Shaping a nanobody against a DUF4440 protein from Teredinibacter turnerae

Our target is a DUF4440 domain-containing protein from the bacterium Teredinibacter turnerae, and the sequence we use may be just one domain of it.

Target sequence: MQEVIELEKRLLEPAIRRSRPLHESLLHPEFVEIGYSGTEYTREDVIVSLVSCSGIEDKFFTRDFSLGPVTESLCLLTYKSASVQELGEMHRFAIRSSIWKFEGGRWQLRFHQATPVVEGFSTIT

Starting nanobody (VHH): QVQLVETGGGLVQPGGSLRLSCTASGFTVGSNHMTWYRQAPGKQRELVAVILANGDETNYTDSVRGRFTISRDNTKNMVYLQMNSLKPEDTAVYYCNVLTRASWGQGTQVTVSS

Here is the predicted structure of the unmutated complex.
């Protein structure tokens, strides 16, 4: 179950994000996401958006992962994130929630939501 | 349980070649996206190569494209990484992995030095 923390980070790797077949394998068929702006995305919306990005993307820093088992095959993951600009400045601070589901010998992301943290820096650190 | 055992690393001179092997158990390599990652001292693990499930489609990080080749043998449940024209910056511990699981083996050390 601790492995879902690594799988969450794997979704942030550019080589994984830009590859439709690799990204798809980590997403549950019923995956849904609520983005930083409050926009709701389907699984296909997320995949198309990531495949369409041509290599100019913000880097994410993540920290303070907290894993909460719900069942043997279902867990809640929360963590803090920020986008990093070219000069190292951080913005778009968020606390993120993910639900991972284990089925058919594999973990897949079932749900993801970003909650913006407007006050930012001291809350995130 | 998913288990991965990497072998074939060693010390080579620049321009040399090595072939890494990965023995997998607990799953079928042919039905999964299989990857090679590497981790240099003081750096995070990075994806090096991938071979897609149910076929032979491959992809590579730019720094190794044209020099490294990922392959598999489904009858032996093994994955390989042929590394040619090795450079000092290829020095790292190399790990194979199945994309949907984060079960890491001990890896195999590759050292490229003059």
């Amino acid at each position: 179950m601790q492995e879902v923390i690594e799988l969450e980070k794997r979704l942030l790797e550019p080589a994984i994000r830009r590859s439709r077949p690799l990204h798809e394998s980590l997403l549950h068929p019923e995956f849904v996401e609520i983005g930083y702006s409050g926009t709701e995305y389907t699984r296909e919306d997320v995949i198309v958006s990531l495949v369409s990005c041509s290599g100019i993307e913000d880097k994410f820093f993540t920290r303070d992962f907290s894993l909460g088992p719900v069942t043997e095959s279902l867990c809640l993951l929360t963590y803090k994130s920020a986008s990093v600009q070219e000069l190292g400045e951080m913005h778009r601070f968020a606390i993120r929630s993910s639900i991972w589901k284990f089925e058919g010998g594999r973990w897949q992301l079932r749900f993801h939501q970003a909650t913006p943290v407007v006050e930012g820096f001291s809350t995130i650190t | 349980q998913v288990q991965l055992v990497e072998t074939g690393g060693g010390l080579v001179q620049p321009g040399g070649s090595l072939r890494l092997s990965c023995t997998a158990s607990g799953f079928t390599v042919g039905s999964n996206h299989m990857t090679w990652y590497r981790q240099a001292p003081g750096k995070q693990r990075e994806l090096v190569a991938v071979i897609l499930a149910n076929g032979d489609e491959t992809n590579y990080t730019d720094s190794v494209r044209g020099r490294f080749t990922i392959s598999r043998d489904n009858t032996k449940n093994m994955v390989y990484l042929q590394m040619n024209s090795l450079k000092p910056e290829d020095t790292a511990v190399y790990y194979c992995n199945v994309l949907t699981r984060a079960s890491w083996g001990q890896g195999t050390q590759v050292t490229v030095s003059s």

The site on the target is mostly helical, running through Glu3, Glu6, Leu7, Arg10, Ala15, Ile16, Pro21, Leu22, Ser25 and Leu26. Strands contribute Phe102, Arg106 and Trp107, and loops add Glu13, Ser19 and Gly105. Numbering is sequential along each chain and follows no antibody scheme.

All structures and outcomes here are computational predictions, and none has been measured by experiment. Each step puts a mutation into the template, meaning the best nanobody so far, and compares the two.

1. We begin in CDR3 with Leu99Val, which ranks higher than the starting design. Leucine lies against the target's Arg10 and Leu22, while its backbone hydrogen-bonds to Arg10. Valine keeps that bond and rests against the target's Leu26 instead. A shorter, branched side chain may simply fit this hydrophobic patch better. Val99 enters the template.

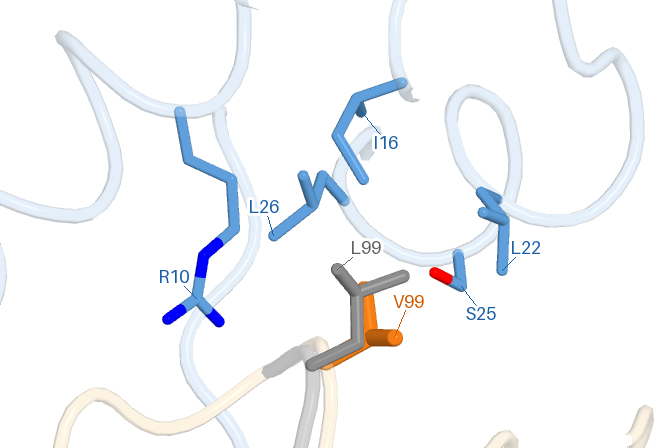
Leu99Val near the target's Arg10, Leu22 and Leu26, with the old side chain in gray, the new one in orange and target residues in blue. In every panel, a dashed line is a polar contact in that particular model; only those that persist from model to model count as bonds in the text.

2. His33Ile, in CDR1, underperforms in silico by a wide margin. Histidine touches the target's Pro21 and Leu22 and forms a hydrogen bond with the Pro21 backbone. Isoleucine's side chain cannot make that bond, which may be why the variant has no reliable modeled placement. We keep histidine.

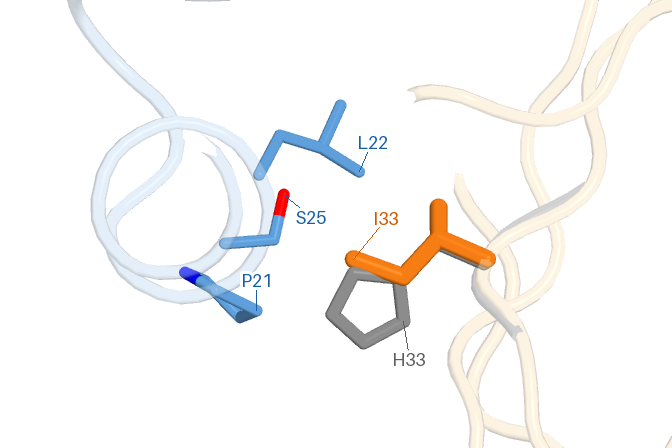
His33Ile, laid onto the earlier design's pose, beside the target's Pro21, Leu22 and Ser25.

3. Back in CDR3, Arg101Phe is expected to hurt. Arginine forms a salt bridge with the target's Glu3 and leans on both Glu3 and Phe102. Phenylalanine retains only the backbone hydrogen bond to the target's Arg10. Its neighbors gain some hydrophobic contact, but the nanobody's Asn97 loses its bond to Arg10, and its Ala102 loses the backbone bond to Glu3. The positive charge seems to matter, and arginine stays.

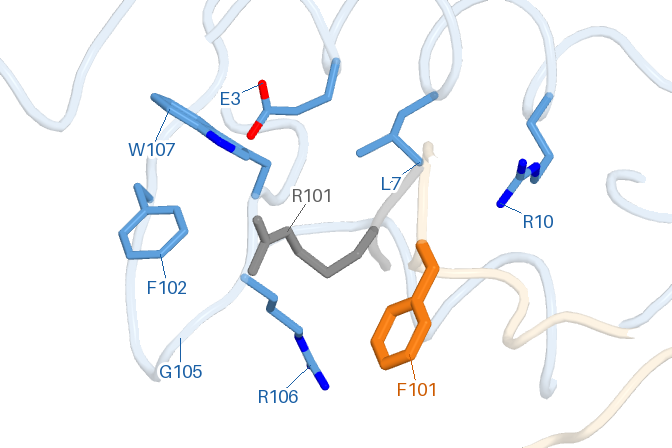
Arg101Phe among the target's Glu3, Arg10 and Phe102.

4. Next door, Thr100Phe ranks lower than the template. Threonine sits against the target's Ser25 and Arg106, and phenylalanine reaches only Arg106. Despite added packing nearby, hydrogen bonds disappear from the nanobody's His33 to the target's Pro21, and from its Asn97 and Val98 to Arg10. The ring plausibly shifts the nanobody's seating, and we set it aside.

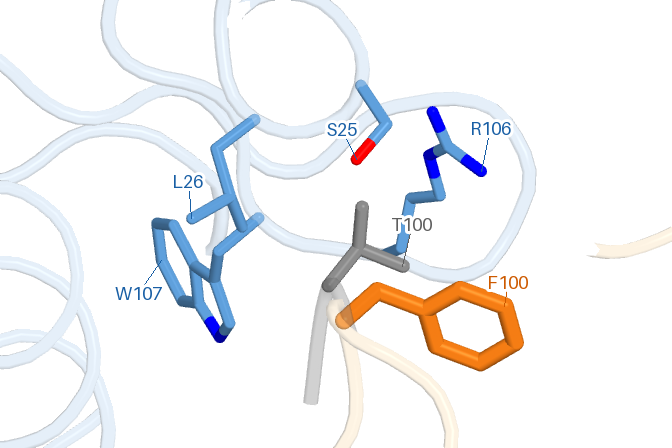
Thr100Phe with the target's Ser25, Leu26, Arg106 and Trp107.

5. With Ala102Leu, also in CDR3, the design ranks far lower. Alanine nestles against the target's Glu3 and Glu6, and its backbone hydrogen-bonds to Glu3. The leucine variant gives no trustworthy complex, so we can only infer that this close approach to the helix leaves little room. Alanine remains.

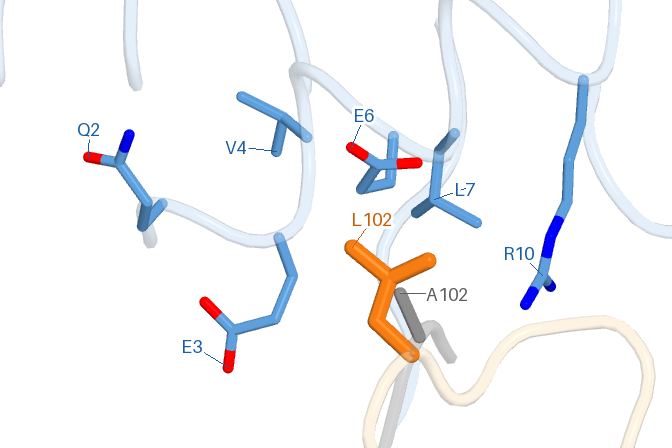
Ala102Leu near the target's Glu3, Glu6 and Leu7.

6. Thr100Leu is expected to hurt badly. Threonine's contacts with the target's Ser25 and Arg106 give way to an arrangement too uncertain to read. Leucine is longer and has no hydroxyl, and either difference could matter, though nothing here explains why it fares worse than phenylalanine. The template is unchanged.

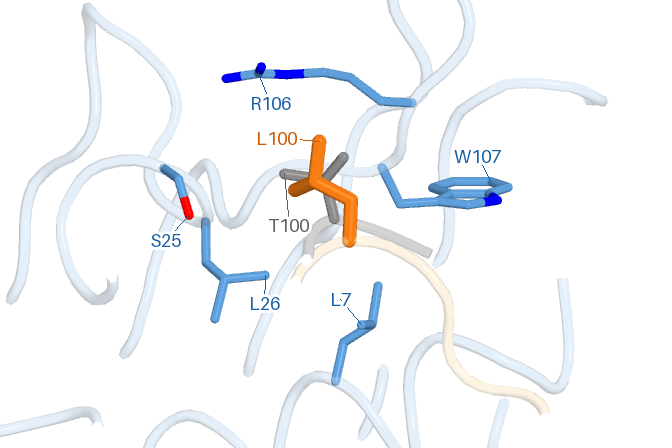
Thr100Leu beside the target's Ser25, Leu26 and Arg106.

7. Ala102His ranks far below the template. Histidine can form hydrogen bonds, which might suit the target's Glu3 and Glu6, yet no dependable pose emerges. Its ring probably needs more space than alanine's methyl group leaves available, and we do not carry it forward.

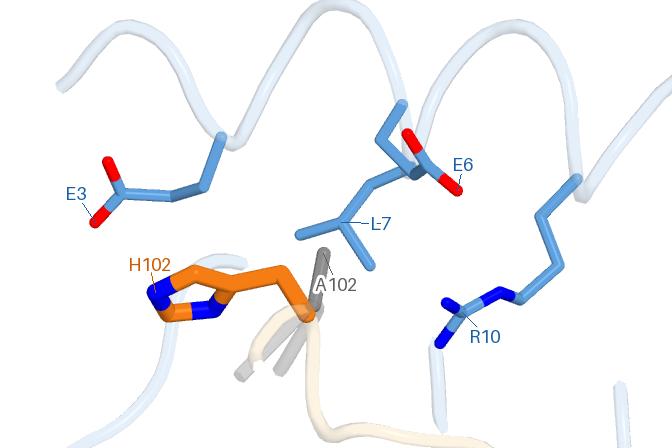
Ala102His facing the target's Glu3, Glu6, Leu7 and Arg10.

8. Thr100Asp underperforms heavily in silico. Locally it looks attractive, since aspartate keeps the contact with the target's Ser25 and forms a salt bridge with Arg106. But the nanobody's Arg101 loses its packing and salt bridge with the target's Glu3, and framework residue Leu47 leaves the target's Ala15. Val99 does pick up the target's Leu22. The new charge pair apparently costs more elsewhere than it brings, so threonine stays.

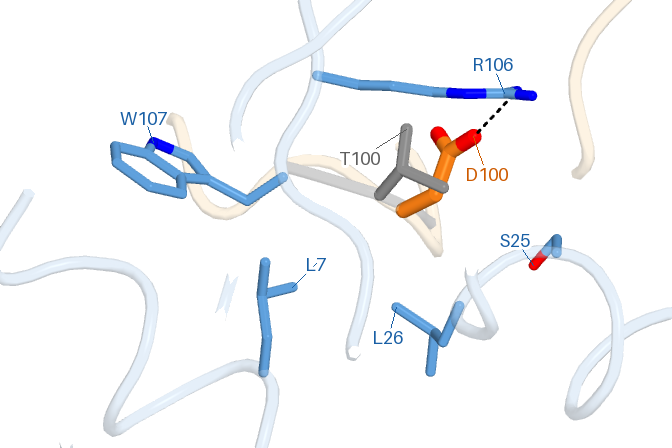
Thr100Asp with the target's Ser25, Arg106 and Trp107.

9. Even the conservative Thr100Ser ranks lower. Serine keeps the hydroxyl and still touches the target's Arg106, but it loses Ser25, while the nanobody's Ala102 gains the target's Leu7. Threonine's methyl group may help fill the space. We retain threonine, whose particular size and shape seem to suit this spot.

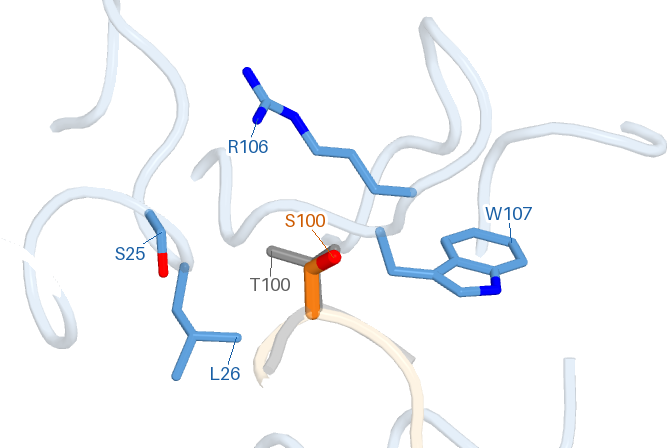
Thr100Ser near the target's Ser25 and Arg106.

10. For Ala102Ile, the ranking is much lower. Isoleucine branches right next to the backbone, where alanine approaches the target's Glu3 and Glu6. No credible complex results, which again suggests crowding, and the mutation is dropped.

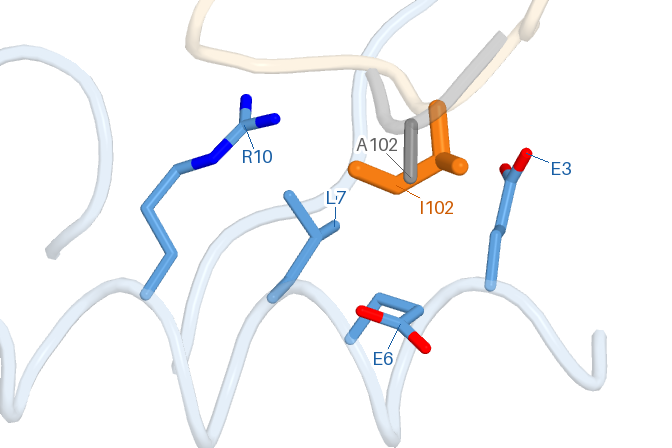
Ala102Ile beside the target's Glu3, Glu6 and Leu7.

11. Ala102Arg is expected to hurt severely. On charge alone, arginine should complement the target's Glu3 and Glu6, both of which alanine touches. Yet this variant finds no convincing placement. A matching charge presumably cannot help if the side chain does not fit, and alanine holds its place.

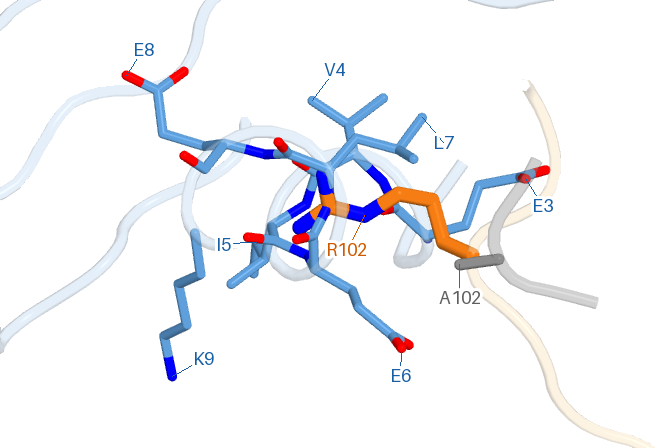
Ala102Arg, laid onto the earlier design's pose, near the target's Glu3, Glu6 and Leu7.

12. Ala102Gln also ranks far lower, and is left out. Glutamine is neutral, polar and flexible, but alanine's snug position on the target's Glu3 and Glu6 again gives way to an uncertain pose. Hydrophobic, aromatic, charged and polar replacements have now fared alike. All are larger than alanine, so size is the simplest inference.

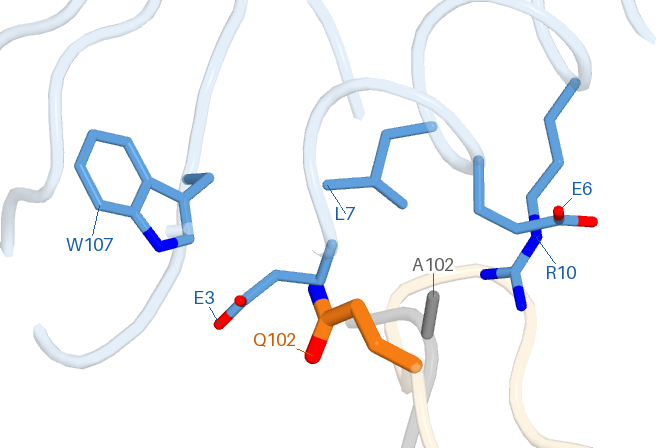
Ala102Gln with the target's Glu3, Glu6, Leu7 and Arg10.

13. Returning to CDR1, His33Tyr strongly underperforms in silico. Tyrosine offers a ring and a hydrogen-bond donor, but that donor lies farther out than histidine's, and the complex cannot be modeled with confidence. Taken with isoleucine, this suggests that the bond to the target's Pro21 backbone needs a donor at just the right reach. His33 stays.

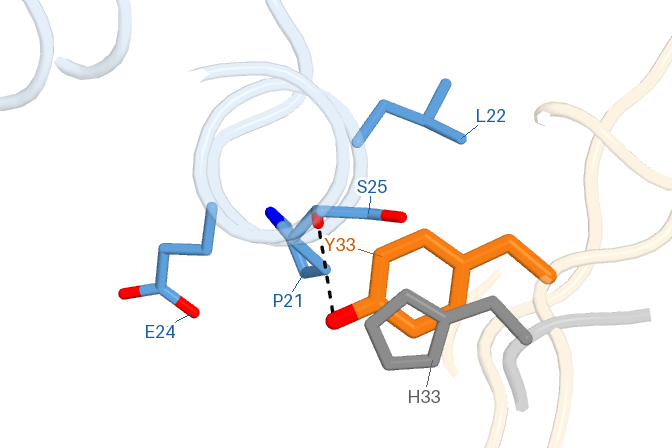
His33Tyr near the target's Pro21, Leu22 and Ser25.

14. In CDR2, Leu52Ile ranks about level with the template. Leucine touches the target's Pro21, while isoleucine touches both Pro21 and Leu22, and the nanobody's Ala102 picks up the target's Leu7. The extra contact brings no clear predicted benefit. Either hydrophobic shape seems acceptable, and the template keeps leucine.

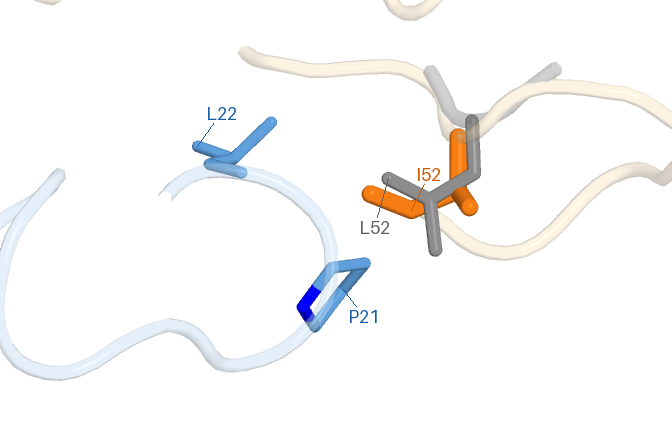
Leu52Ile against the target's Pro21 and Leu22.

15. Ser103Asn, at the end of CDR3, outperforms the template in silico. Neither serine nor asparagine makes a lasting contact with the target. What changes lies nearby, as the nanobody's Val99 gains the target's Leu22 and its Thr100 gains Leu26. Asparagine may influence how the loop settles, but those same gains accompany Arg101Phe, so the contacts do not fully explain the result. Asn103 joins the template.

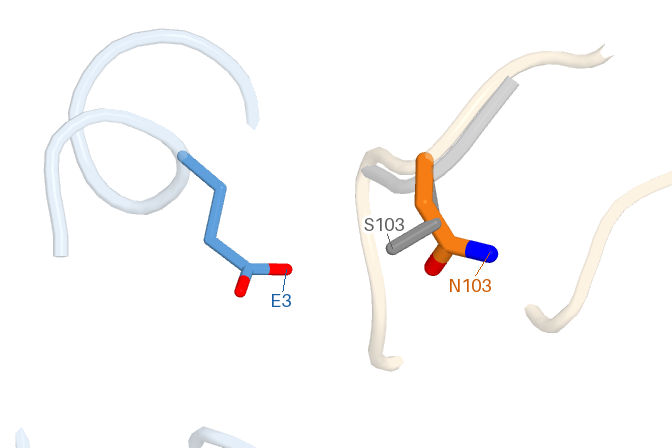
Ser103Asn with the target's Glu3.

16. Val50Tyr, in CDR2, is expected to help. Valine touches only the target's Leu22. Tyrosine preserves that contact and extends to the target's Ser19, resting against it and forming a hydrogen bond. There appears to be room here for a ring with a polar tip that can reach the loop. Tyr50 is carried forward.

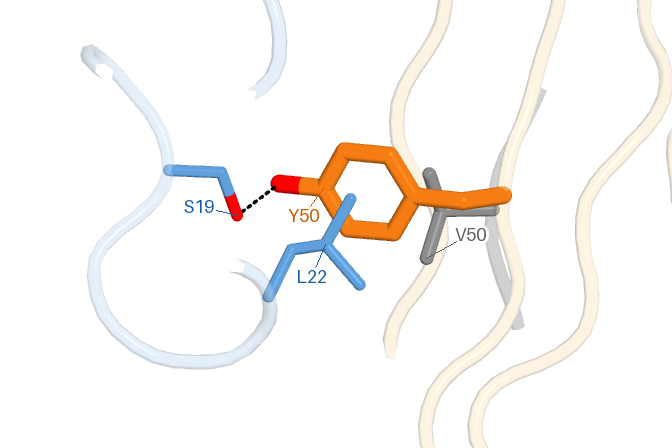
Val50Tyr beside the target's Ser19 and Leu22.

The best design overall combines Leu99Val, Ser103Asn and Val50Tyr. It ranks far higher than the starting nanobody, and its interface is predicted with confidence.

Final nanobody: QVQLVETGGGLVQPGGSLRLSCTASGFTVGSNHMTWYRQAPGKQRELVAYILANGDETNYTDSVRGRFTISRDNTKNMVYLQMNSLKPEDTAVYYCNVVTRANWGQGTQVTVSS

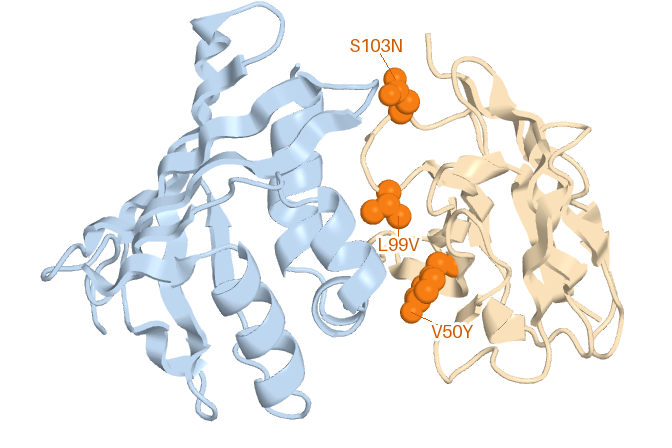
The whole final complex, with the target in pale blue, the nanobody in pale orange and the side chains that differ from the start as orange spheres.

So what does this target want from a binder? The predictions favor a closely fitted CDR3. The nanobody's Asn97 and the backbones of Val98, Val99 and Arg101 hydrogen-bond to the target's Arg10. Position 99 prefers valine to leucine, beside the target's Leu26. Position 100 favors threonine, which in the final model touches the target's Ser25, Leu26 and Arg106 and makes a backbone hydrogen bond with Trp107. Position 101 favors arginine for its salt bridge to the target's Glu3, position 102 a tiny alanine against the helix, and position 103 asparagine over serine, apparently indirectly.

Around the target's Ser19, Pro21 and Leu22, the predictions favor histidine at nanobody position 33, tyrosine at 50, and leucine or isoleucine at 52. The framework also contributes in the final model, although these positions are not varied here: Tyr37 bonds to the target's Glu13, Arg45 and Trp104 engage Glu6, and Leu47 rests on Ala15.

The predictions argue against enlarging the nanobody's Ala102, replacing His33 or Thr100, and trading Arg101 for an uncharged ring. They also warn against judging a mutation by one appealing contact, since a new salt bridge can arrive with losses elsewhere in the interface.